Researcher: The target is a bacterial TlpA family protein disulfide reductase: MSLRSWTAALIVGFALSSPALAADKASDFTLRDLAGQEVRLAEQAGKVVVLSFWATWCGPCKEEMPHLSKMYNEKKAAGLVVLSISTDDARSASKVKPFIEKMGYTFPVLLDRESTVIGAYNPSKTLPFTVIVDRQGNIAHVASGYNPGDEVAIAQKVDALLAL

The starting binder is a nanobody, numbered sequentially along its chain: QVQLVESGGGLVQAGGSLRLSCAASGSVSSILNTGWYRQAPGKERELVAAIDIKDGSTYYADSVKGRFTISRDNAKNTVYLQMNSLKPEDTAVYYCAAPLRGRRDPYWGQGTQVTVSS

In silico complex, binder last:
Amino acid sequence: MSLRSWTAALIVGFALSSPALAADKASDFTLRDLAGQEVRLAEQAGKVVVLSFWATWCGPCKEEMPHLSKMYNEKKAAGLVVLSISTDDARSASKVKPFIEKMGYTFPVLLDRESTVIGAYNPSKTLPFTVIVDRQGNIAHVASGYNPGDEVAIAQKVDALLAL
Amino acid sequence: QVQLVESGGGLVQAGGSLRLSCAASGSVSSILNTGWYRQAPGKERELVAAIDIKDGSTYYADSVKGRFTISRDNAKNTVYLQMNSLKPEDTAVYYCAAPLRGRRDPYWGQGTQVTVSS
Repeated sequence: MSLRSWTAALIVGFALSSPALAADKASDFTLRDLAGQEVRLAEQAGKVVVLSFWATWCGPCKEEMPHLSKMYNEKKAAGLVVLSISTDDARSASKVKPFIEKMGYTFPVLLDRESTVIGAYNPSKTLPFTVIVDRQGNIAHVASGYNPGDEVAIAQKVDALLAL
Repeated sequence: QVQLVESGGGLVQAGGSLRLSCAASGSVSSILNTGWYRQAPGKERELVAAIDIKDGSTYYADSVKGRFTISRDNAKNTVYLQMNSLKPEDTAVYYCAAPLRGRRDPYWGQGTQVTVSS
């Protein structure tokens, strides 16, 4: 018979010190909007930020954008900002402003013409790509691609972060 | 430092009204918005209403639209929540909170109890 007295092995209900697992900080950037004004991610601290990477040639991106616009307009007073980041390169960058104007979108639209910023968040640079950054500047959610209905999960995550 | 002090809570019968106040003091110029939150026992905190300090735009949760009104008095650095047509499910501790420009965490008030009896 084994005499190992670890029956008192109590569950090492090791108090999980939650190590402050290093929160995944969102990589800072500065991009220009359609009017040429600089917008910096770090200056959005205190707000919940949705980073929406898209391009004018991306069909699923354009299906997602009306939902992001509705969410932005409804929730900006609560501290939501949507940063719409076009990855259109020199061949298509001139199509961005006319598209935004035609659709009547009011969220900030930023130009990542060299795809440097999307590359820092998503090295494959596949679109659409969505990142939610909490009020502290940490990545709270990442979504790749878009199917109709996916916007519900995005809105739910935004609501939870706005309540903090 | 910012301090937020809630007041105006109490006991009221269903269908009644209360007005909550959130008075801000200290370094108030960096406040981005003021939000009213509520937490009932055993439930997660929820955002009820918010007002943007810069442009005065407002947000309301669906559960309170048409019944609650948020407003601001800039001279007093005070944000109000007018709560009309109160229901028992509005019973909660109500907190105000203010995220600040460039700060990681919002400042929170101490909370004020609202109890709606049937």

Where does it sit?

Modeller: Against the target's helical stretches E74–A78 and L162–A163, and loop residues including A45–K47, R135, Q136 and L164. The binder's CDR2 and N33 meet the first stretch, its framework Y37 meets the second, and CDR3 reaches A45 and Q136. All the structures and outcomes we discuss are computed, and none is measured.

Researcher: Take the starting design as the reference. What does D55T/R103Y do?

Modeller: Predicted binding is much weaker. In the reference, binder D55 in CDR2 has no lasting contact, and R103 in CDR3 only grazes target A45, G46 and R135. The variant removes both charges and has no reliable placement on the target. Such faint contacts don't explain the loss.

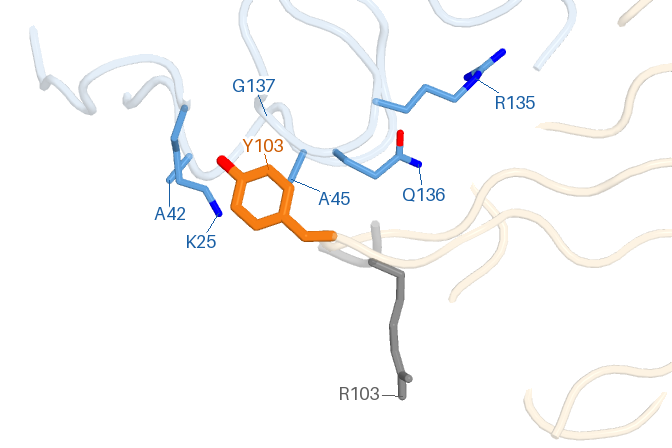
R103Y near target A45, R135 and Q136, with the old side chain gray, the new one orange and target residues blue. The close-ups each come from a single predicted structure, whose polar contacts are dashed; the text counts only contacts that most of the models share.

Researcher: And L32E/D52Y/T58F?

Modeller: This also gives much weaker predicted binding, with no dependable pose. Binder L32 in CDR1 rests against target G46, while D52 and, more faintly, T58 in CDR2 meet target A77. A new charge beside the glycine or aromatic bulk beside the alanine could be responsible.

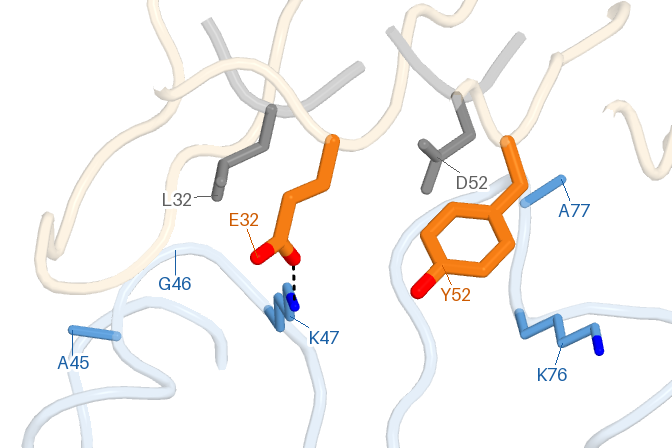
D52Y and L32E with target G46, K47, K76 and A77.

Researcher: What about R103E/R104Y in CDR3?

Modeller: Predicted binding is stronger, and this becomes the reference. Where R103 only brushed the surface, binder E103 forms a main-chain hydrogen bond with target G46. Y104 keeps the arginine's contact and backbone hydrogen bond with target Q136, and also lies against A45. Shedding positive charge near target R135 plausibly helps. The gain comes despite lost hydrogen bonds from binder N33 to target A77 and A78, and from binder G102 to target A45.

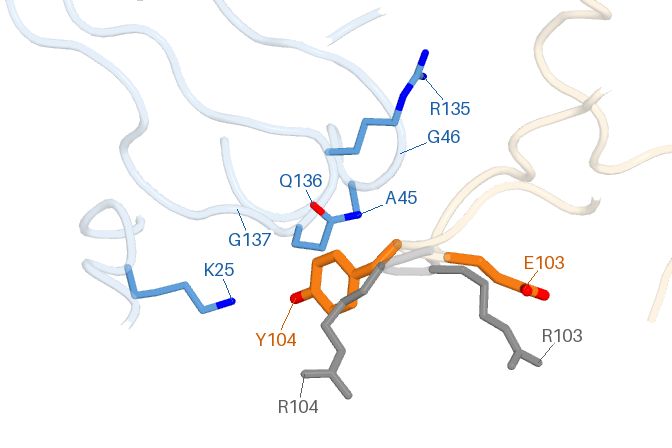
R104Y and R103E with target A45, G46, R135 and Q136.

Researcher: How does I51Y/P99I compare with that?

Modeller: It strengthens predicted binding again and is carried forward. In CDR3, P99 hardly reached target G46 and R135, whereas I99 sits against G46. A glycine leaves its backbone exposed, so a nonpolar side chain can settle close. Binder N33 regains its hydrogen bond to target A77, and binder P106 now meets target R135. CDR2 position 51 only skims target A77 either way, so the contacts point toward 99 without isolating it.

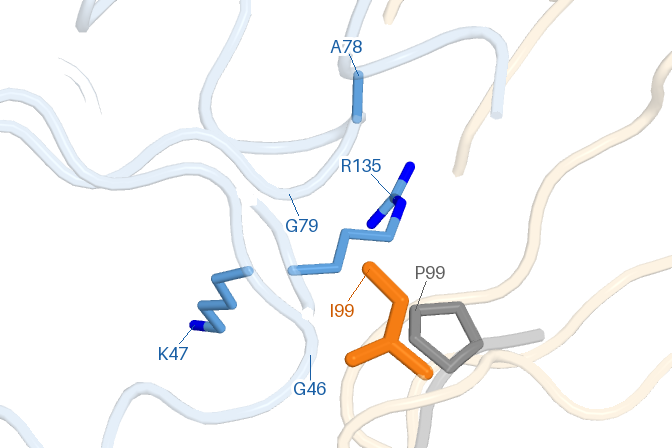
P99I beside target G46, K47 and R135.

Researcher: Next is K54D/I99L/P106L.

Modeller: Predicted binding is about the same, so the reference stays. Binder position 54 in CDR2 has no persistent contact with either charge. The leucines in CDR3 take over the existing contacts, 99 against target G46 and 106 against target R135.

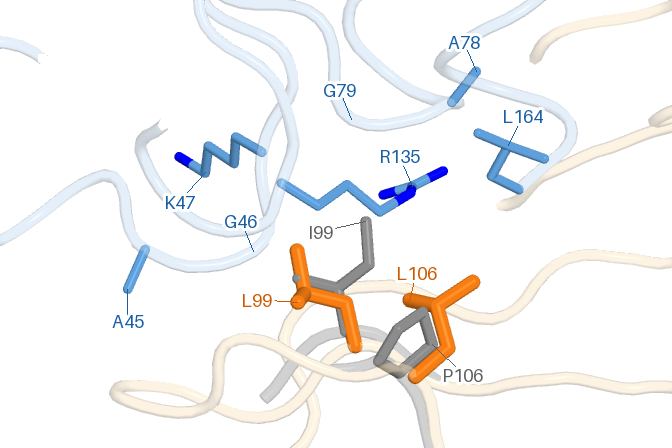
I99L and P106L with target G46, R135 and L164.

Researcher: What happens with L32I/S57D/Y59F?

Modeller: The variant is predicted to bind much more weakly. Binder position 32 just brushes target K47 before and after. In CDR2, D57 presses on target A77, where serine only grazed K76 and A77, and F59 adds A77 to the tyrosine's contacts with target K75 and A78. Extra contact evidently isn't enough. A carboxylate against a methyl group, or the missing tyrosine hydroxyl, may be costly.

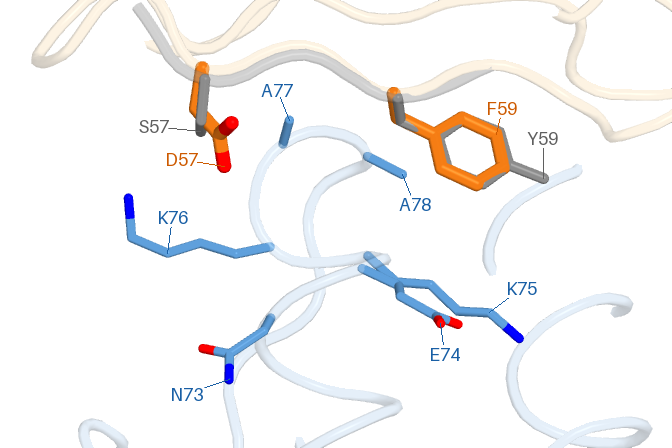
Y59F and S57D along target K75, K76, A77 and A78.

Researcher: And K54D/P106R?

Modeller: There is no real change in predicted binding, and neither substitution is kept. Binder 54 still has no lasting contact. R106 lies against target R135 as the proline did and adds a hydrogen bond to the backbone of target L164, but it puts like charges together. Binder E103 and D105 also lose their hydrogen bonds to target G46 and Q136, so gains and losses may cancel.

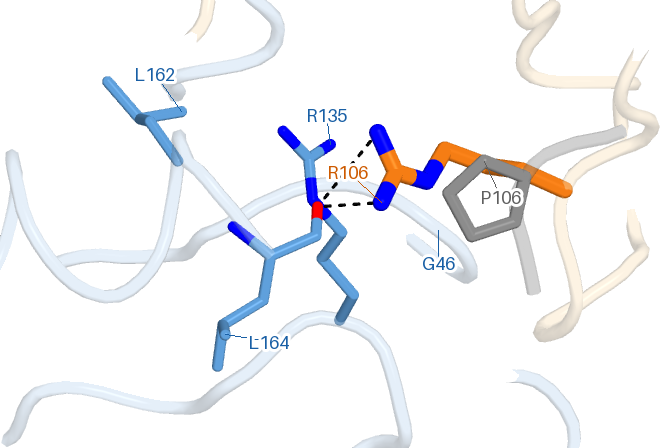
P106R near target R135, L162 and L164.

Researcher: What about I99L/L100V/P106R, all in CDR3?

Modeller: Predicted binding is stronger, making this the reference. Binder L99 extends the isoleucine's contact with target G46 to K47, V100 gives up the leucine's faint touch on target A45, and R106 again lies along target R135 and bonds to the L164 backbone. Binder R45, L47 and E103 lose their contacts with target A163, A78 and G46, respectively. I99L and P106R each appeared in a neutral variant, so the benefit may come from their combination or from L100V.

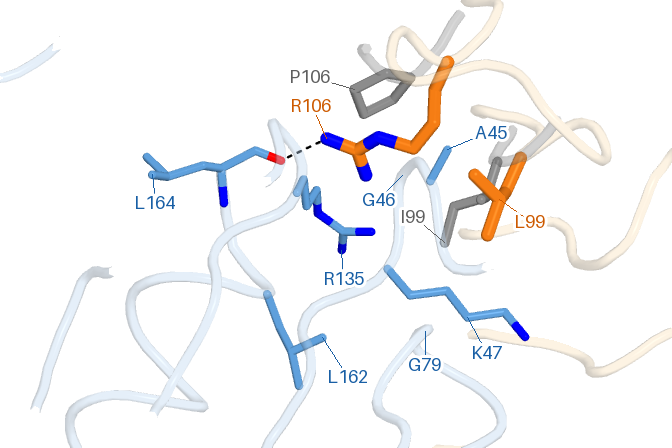
I99L and P106R with target G46, K47, R135 and L164.

Researcher: Back in CDR2, how does Y51V/D52I fare?

Modeller: Much weaker binding is predicted, and no trustworthy pose emerges. In the reference, binder Y51 skims target A77 and D52 sits against it. Two beta-branched residues might distort the loop, or the aspartate may be needed in a way its contact doesn't show.

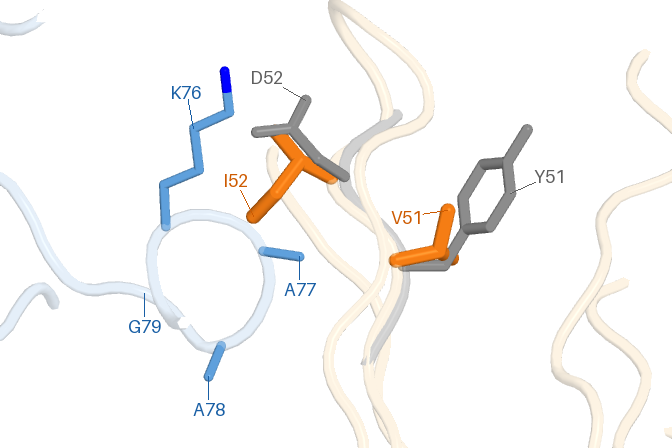
D52I and Y51V near target K76, A77 and A78, with the variant laid onto the earlier design's pose.

Researcher: And D55Q/Y104Q?

Modeller: Predicted binding becomes much weaker, with the placement uncertain. By now binder D55 forms a salt bridge with target K76, and Y104 covers target A45 and Q136. Glutamine offers neither the charge nor the flat ring, so either loss could matter.

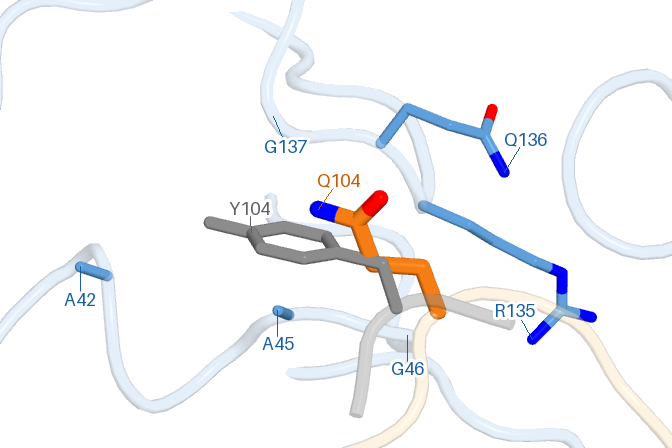
Y104Q near target A45, R135 and Q136.

Researcher: What does E103T/Y104R/R106P do?

Modeller: It leaves predicted binding much weaker. Binder T103 grazes target A45 and G46 as the glutamate did. R104 keeps the tyrosine's contacts and bonds to the backbone of target R135 and Q136, but brings its charge near target K25. P106 only brushes target L164, without the arginine's hydrogen bond or R135 contact. Binder L47 regains target A78, while binder Y37 loses a hydrogen bond to target R135 and L99 leaves target K47. Repulsion and lost packing probably outweigh the new bonds.

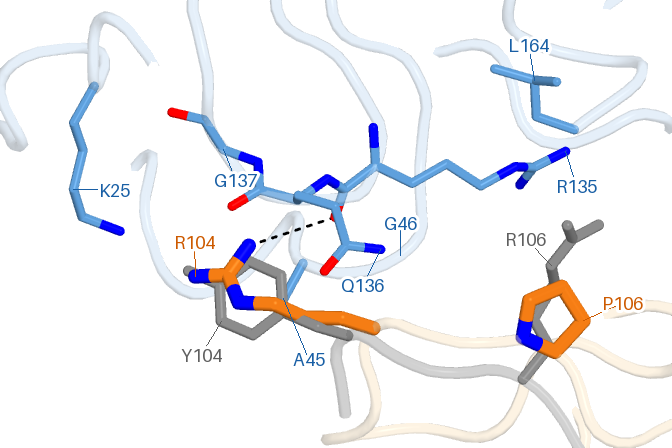
Y104R and R106P with target K25, R135, Q136 and L164.

Researcher: Consider D52F/Y59D/R106D.

Modeller: The prediction is much weaker binding, without a credible pose. The binder loses D52 against target A77, the Y59 ring against target K75 and A78, and R106 reaching target R135 and L164. Aspartates near target K75 and R135 look complementary in charge, but may be too short to replace that packing.

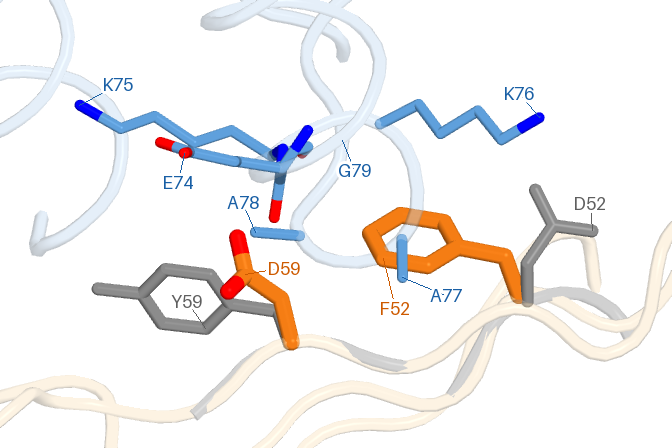
Y59D and D52F near target K75, A77 and A78, with the variant laid onto the earlier design's pose.

Researcher: How about Y51M/L99G?

Modeller: Predicted binding is weaker. Binder M51 skims target A77 as the tyrosine did, but G99 has no side chain to take the leucine's place against target G46 and K47. Binder N33 and Y37 also lose hydrogen bonds to target A77 and R135. The gap at 99 is the likelier cause.

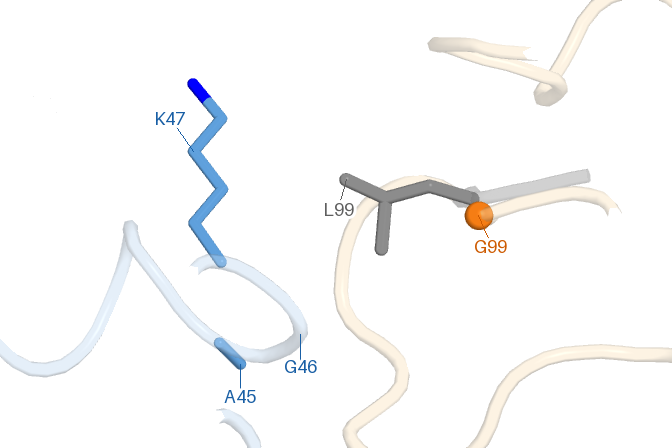
L99G beside target A45, G46 and K47.

Researcher: And S57L/L99W?

Modeller: Here predicted binding is much weaker. Binder 57 only grazes target K76 and A77 either way. W99 keeps target G46, hydrogen-bonds to its backbone and trades K47 for R135. Binder Y59 gains target A77, and binder E103 recovers its bond to target G46. These contacts don't explain the result, though the indole may be too bulky, or leucine poorly suited to 57.

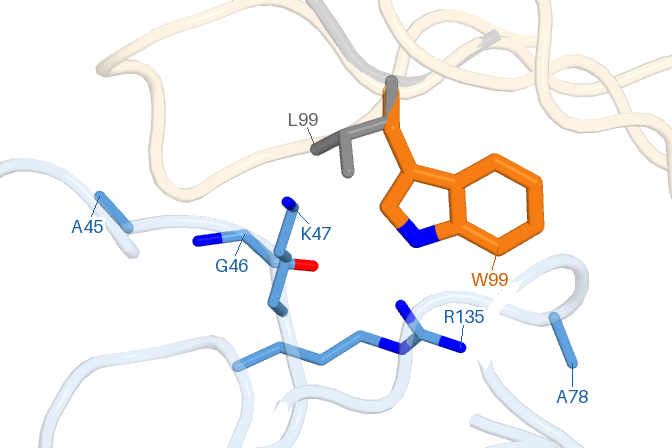
L99W with target G46, K47 and R135.

Researcher: What is the outcome for D52P/Y104G?

Modeller: Much weaker predicted binding, and the binder finds no convincing position. Proline constrains CDR2 where D52 met target A77, while glycine removes the ring lying on target A45 and Q136. Either could unsettle the interface.

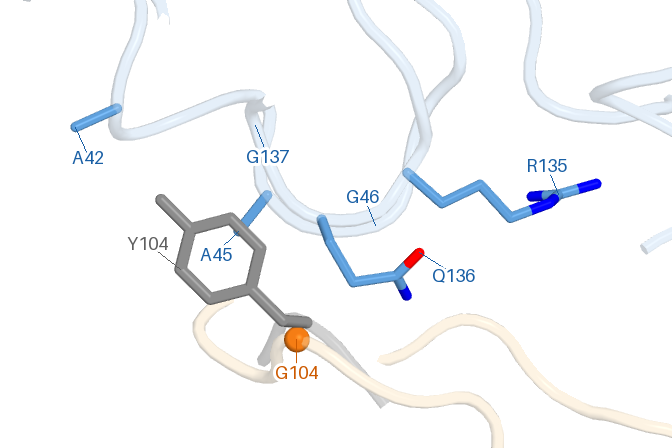
Y104G near target A45 and Q136, with the variant laid onto the earlier design's pose.

Researcher: And G102A/R106Y?

Modeller: This too is predicted to bind much more weakly, with no reliable pose. Binder G102 hardly meets target A45, but may allow a CDR3 turn that alanine resists. Tyrosine may also be too rigid to follow R106 along target R135 to the L164 backbone.

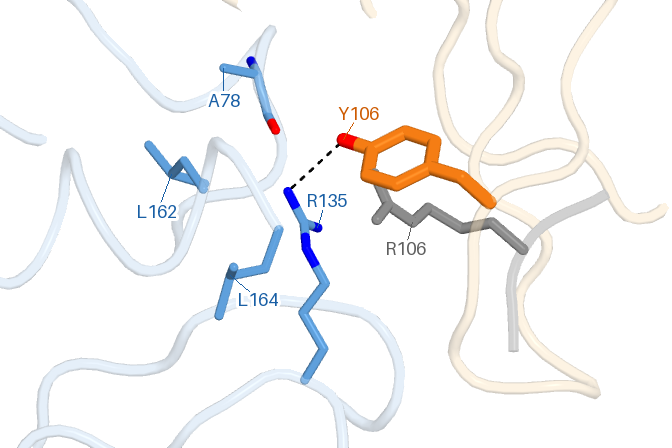
R106Y near target R135, L162 and L164.

Researcher: What about E103K/Y104F/R106L?

Modeller: Predicted binding comes out weaker. Binder K103 grazes target A45 and G46 as before, and F104 keeps the ring's contacts with target A45 and Q136. L106 still meets target R135 but cannot hydrogen-bond to L164 through its side chain. That loss, the missing hydroxyl at 104 or a positive charge at 103 could each contribute.

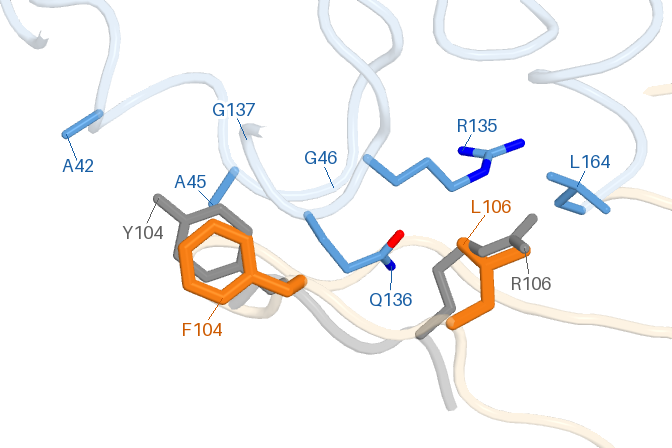
Y104F and R106L with target A45, R135, Q136 and L164.

Researcher: Which design is best overall?

Modeller: The one carrying I51Y/P99L/L100V/R103E/R104Y/P106R. Its predicted binding is much stronger than the starting design's, and its interface is modelled with confidence.

Its sequence is: QVQLVESGGGLVQAGGSLRLSCAASGSVSSILNTGWYRQAPGKERELVAAYDIKDGSTYYADSVKGRFTISRDNAKNTVYLQMNSLKPEDTAVYYCAALVRGEYDRYWGQGTQVTVSS

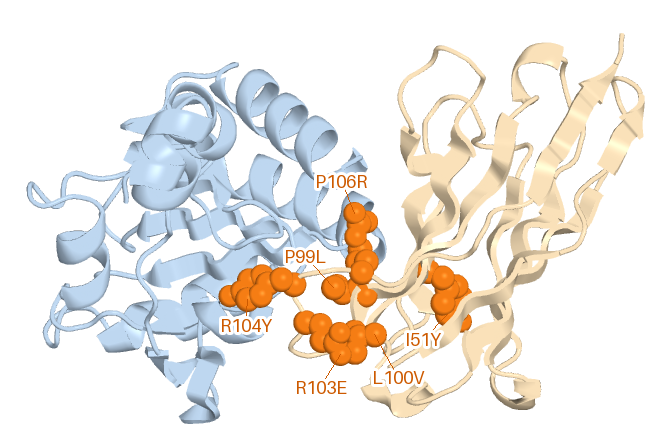
The final complex, with the target pale blue, the binder pale orange and the side chains that differ from the start as orange spheres.

Researcher: So what does this target want from a binder?

Modeller: In CDR3, the predictions favor a medium-sized aliphatic side chain at 99 against target G46 and K47, and an aromatic ring at 104 over target A45 and Q136. They favor glutamate at 103, and accept arginine at 106 reaching the target's L164 backbone despite nearby R135.

On the target's K75–A78 stretch, they favor keeping binder N33 for a backbone hydrogen bond, A50 and D52 for close packing, D55 opposite target K76, and the Y59 ring on target K75 and A78. Framework Y37 ties in target R135, L162 and A163.

They disfavor glycine or tryptophan at binder 99, losing the ring at 104, and replacing G102, D52, D55, S57 or Y59. Those substitutions always came with others, so each warning is an inference. Extra contacts alone are no guide to stronger predicted binding.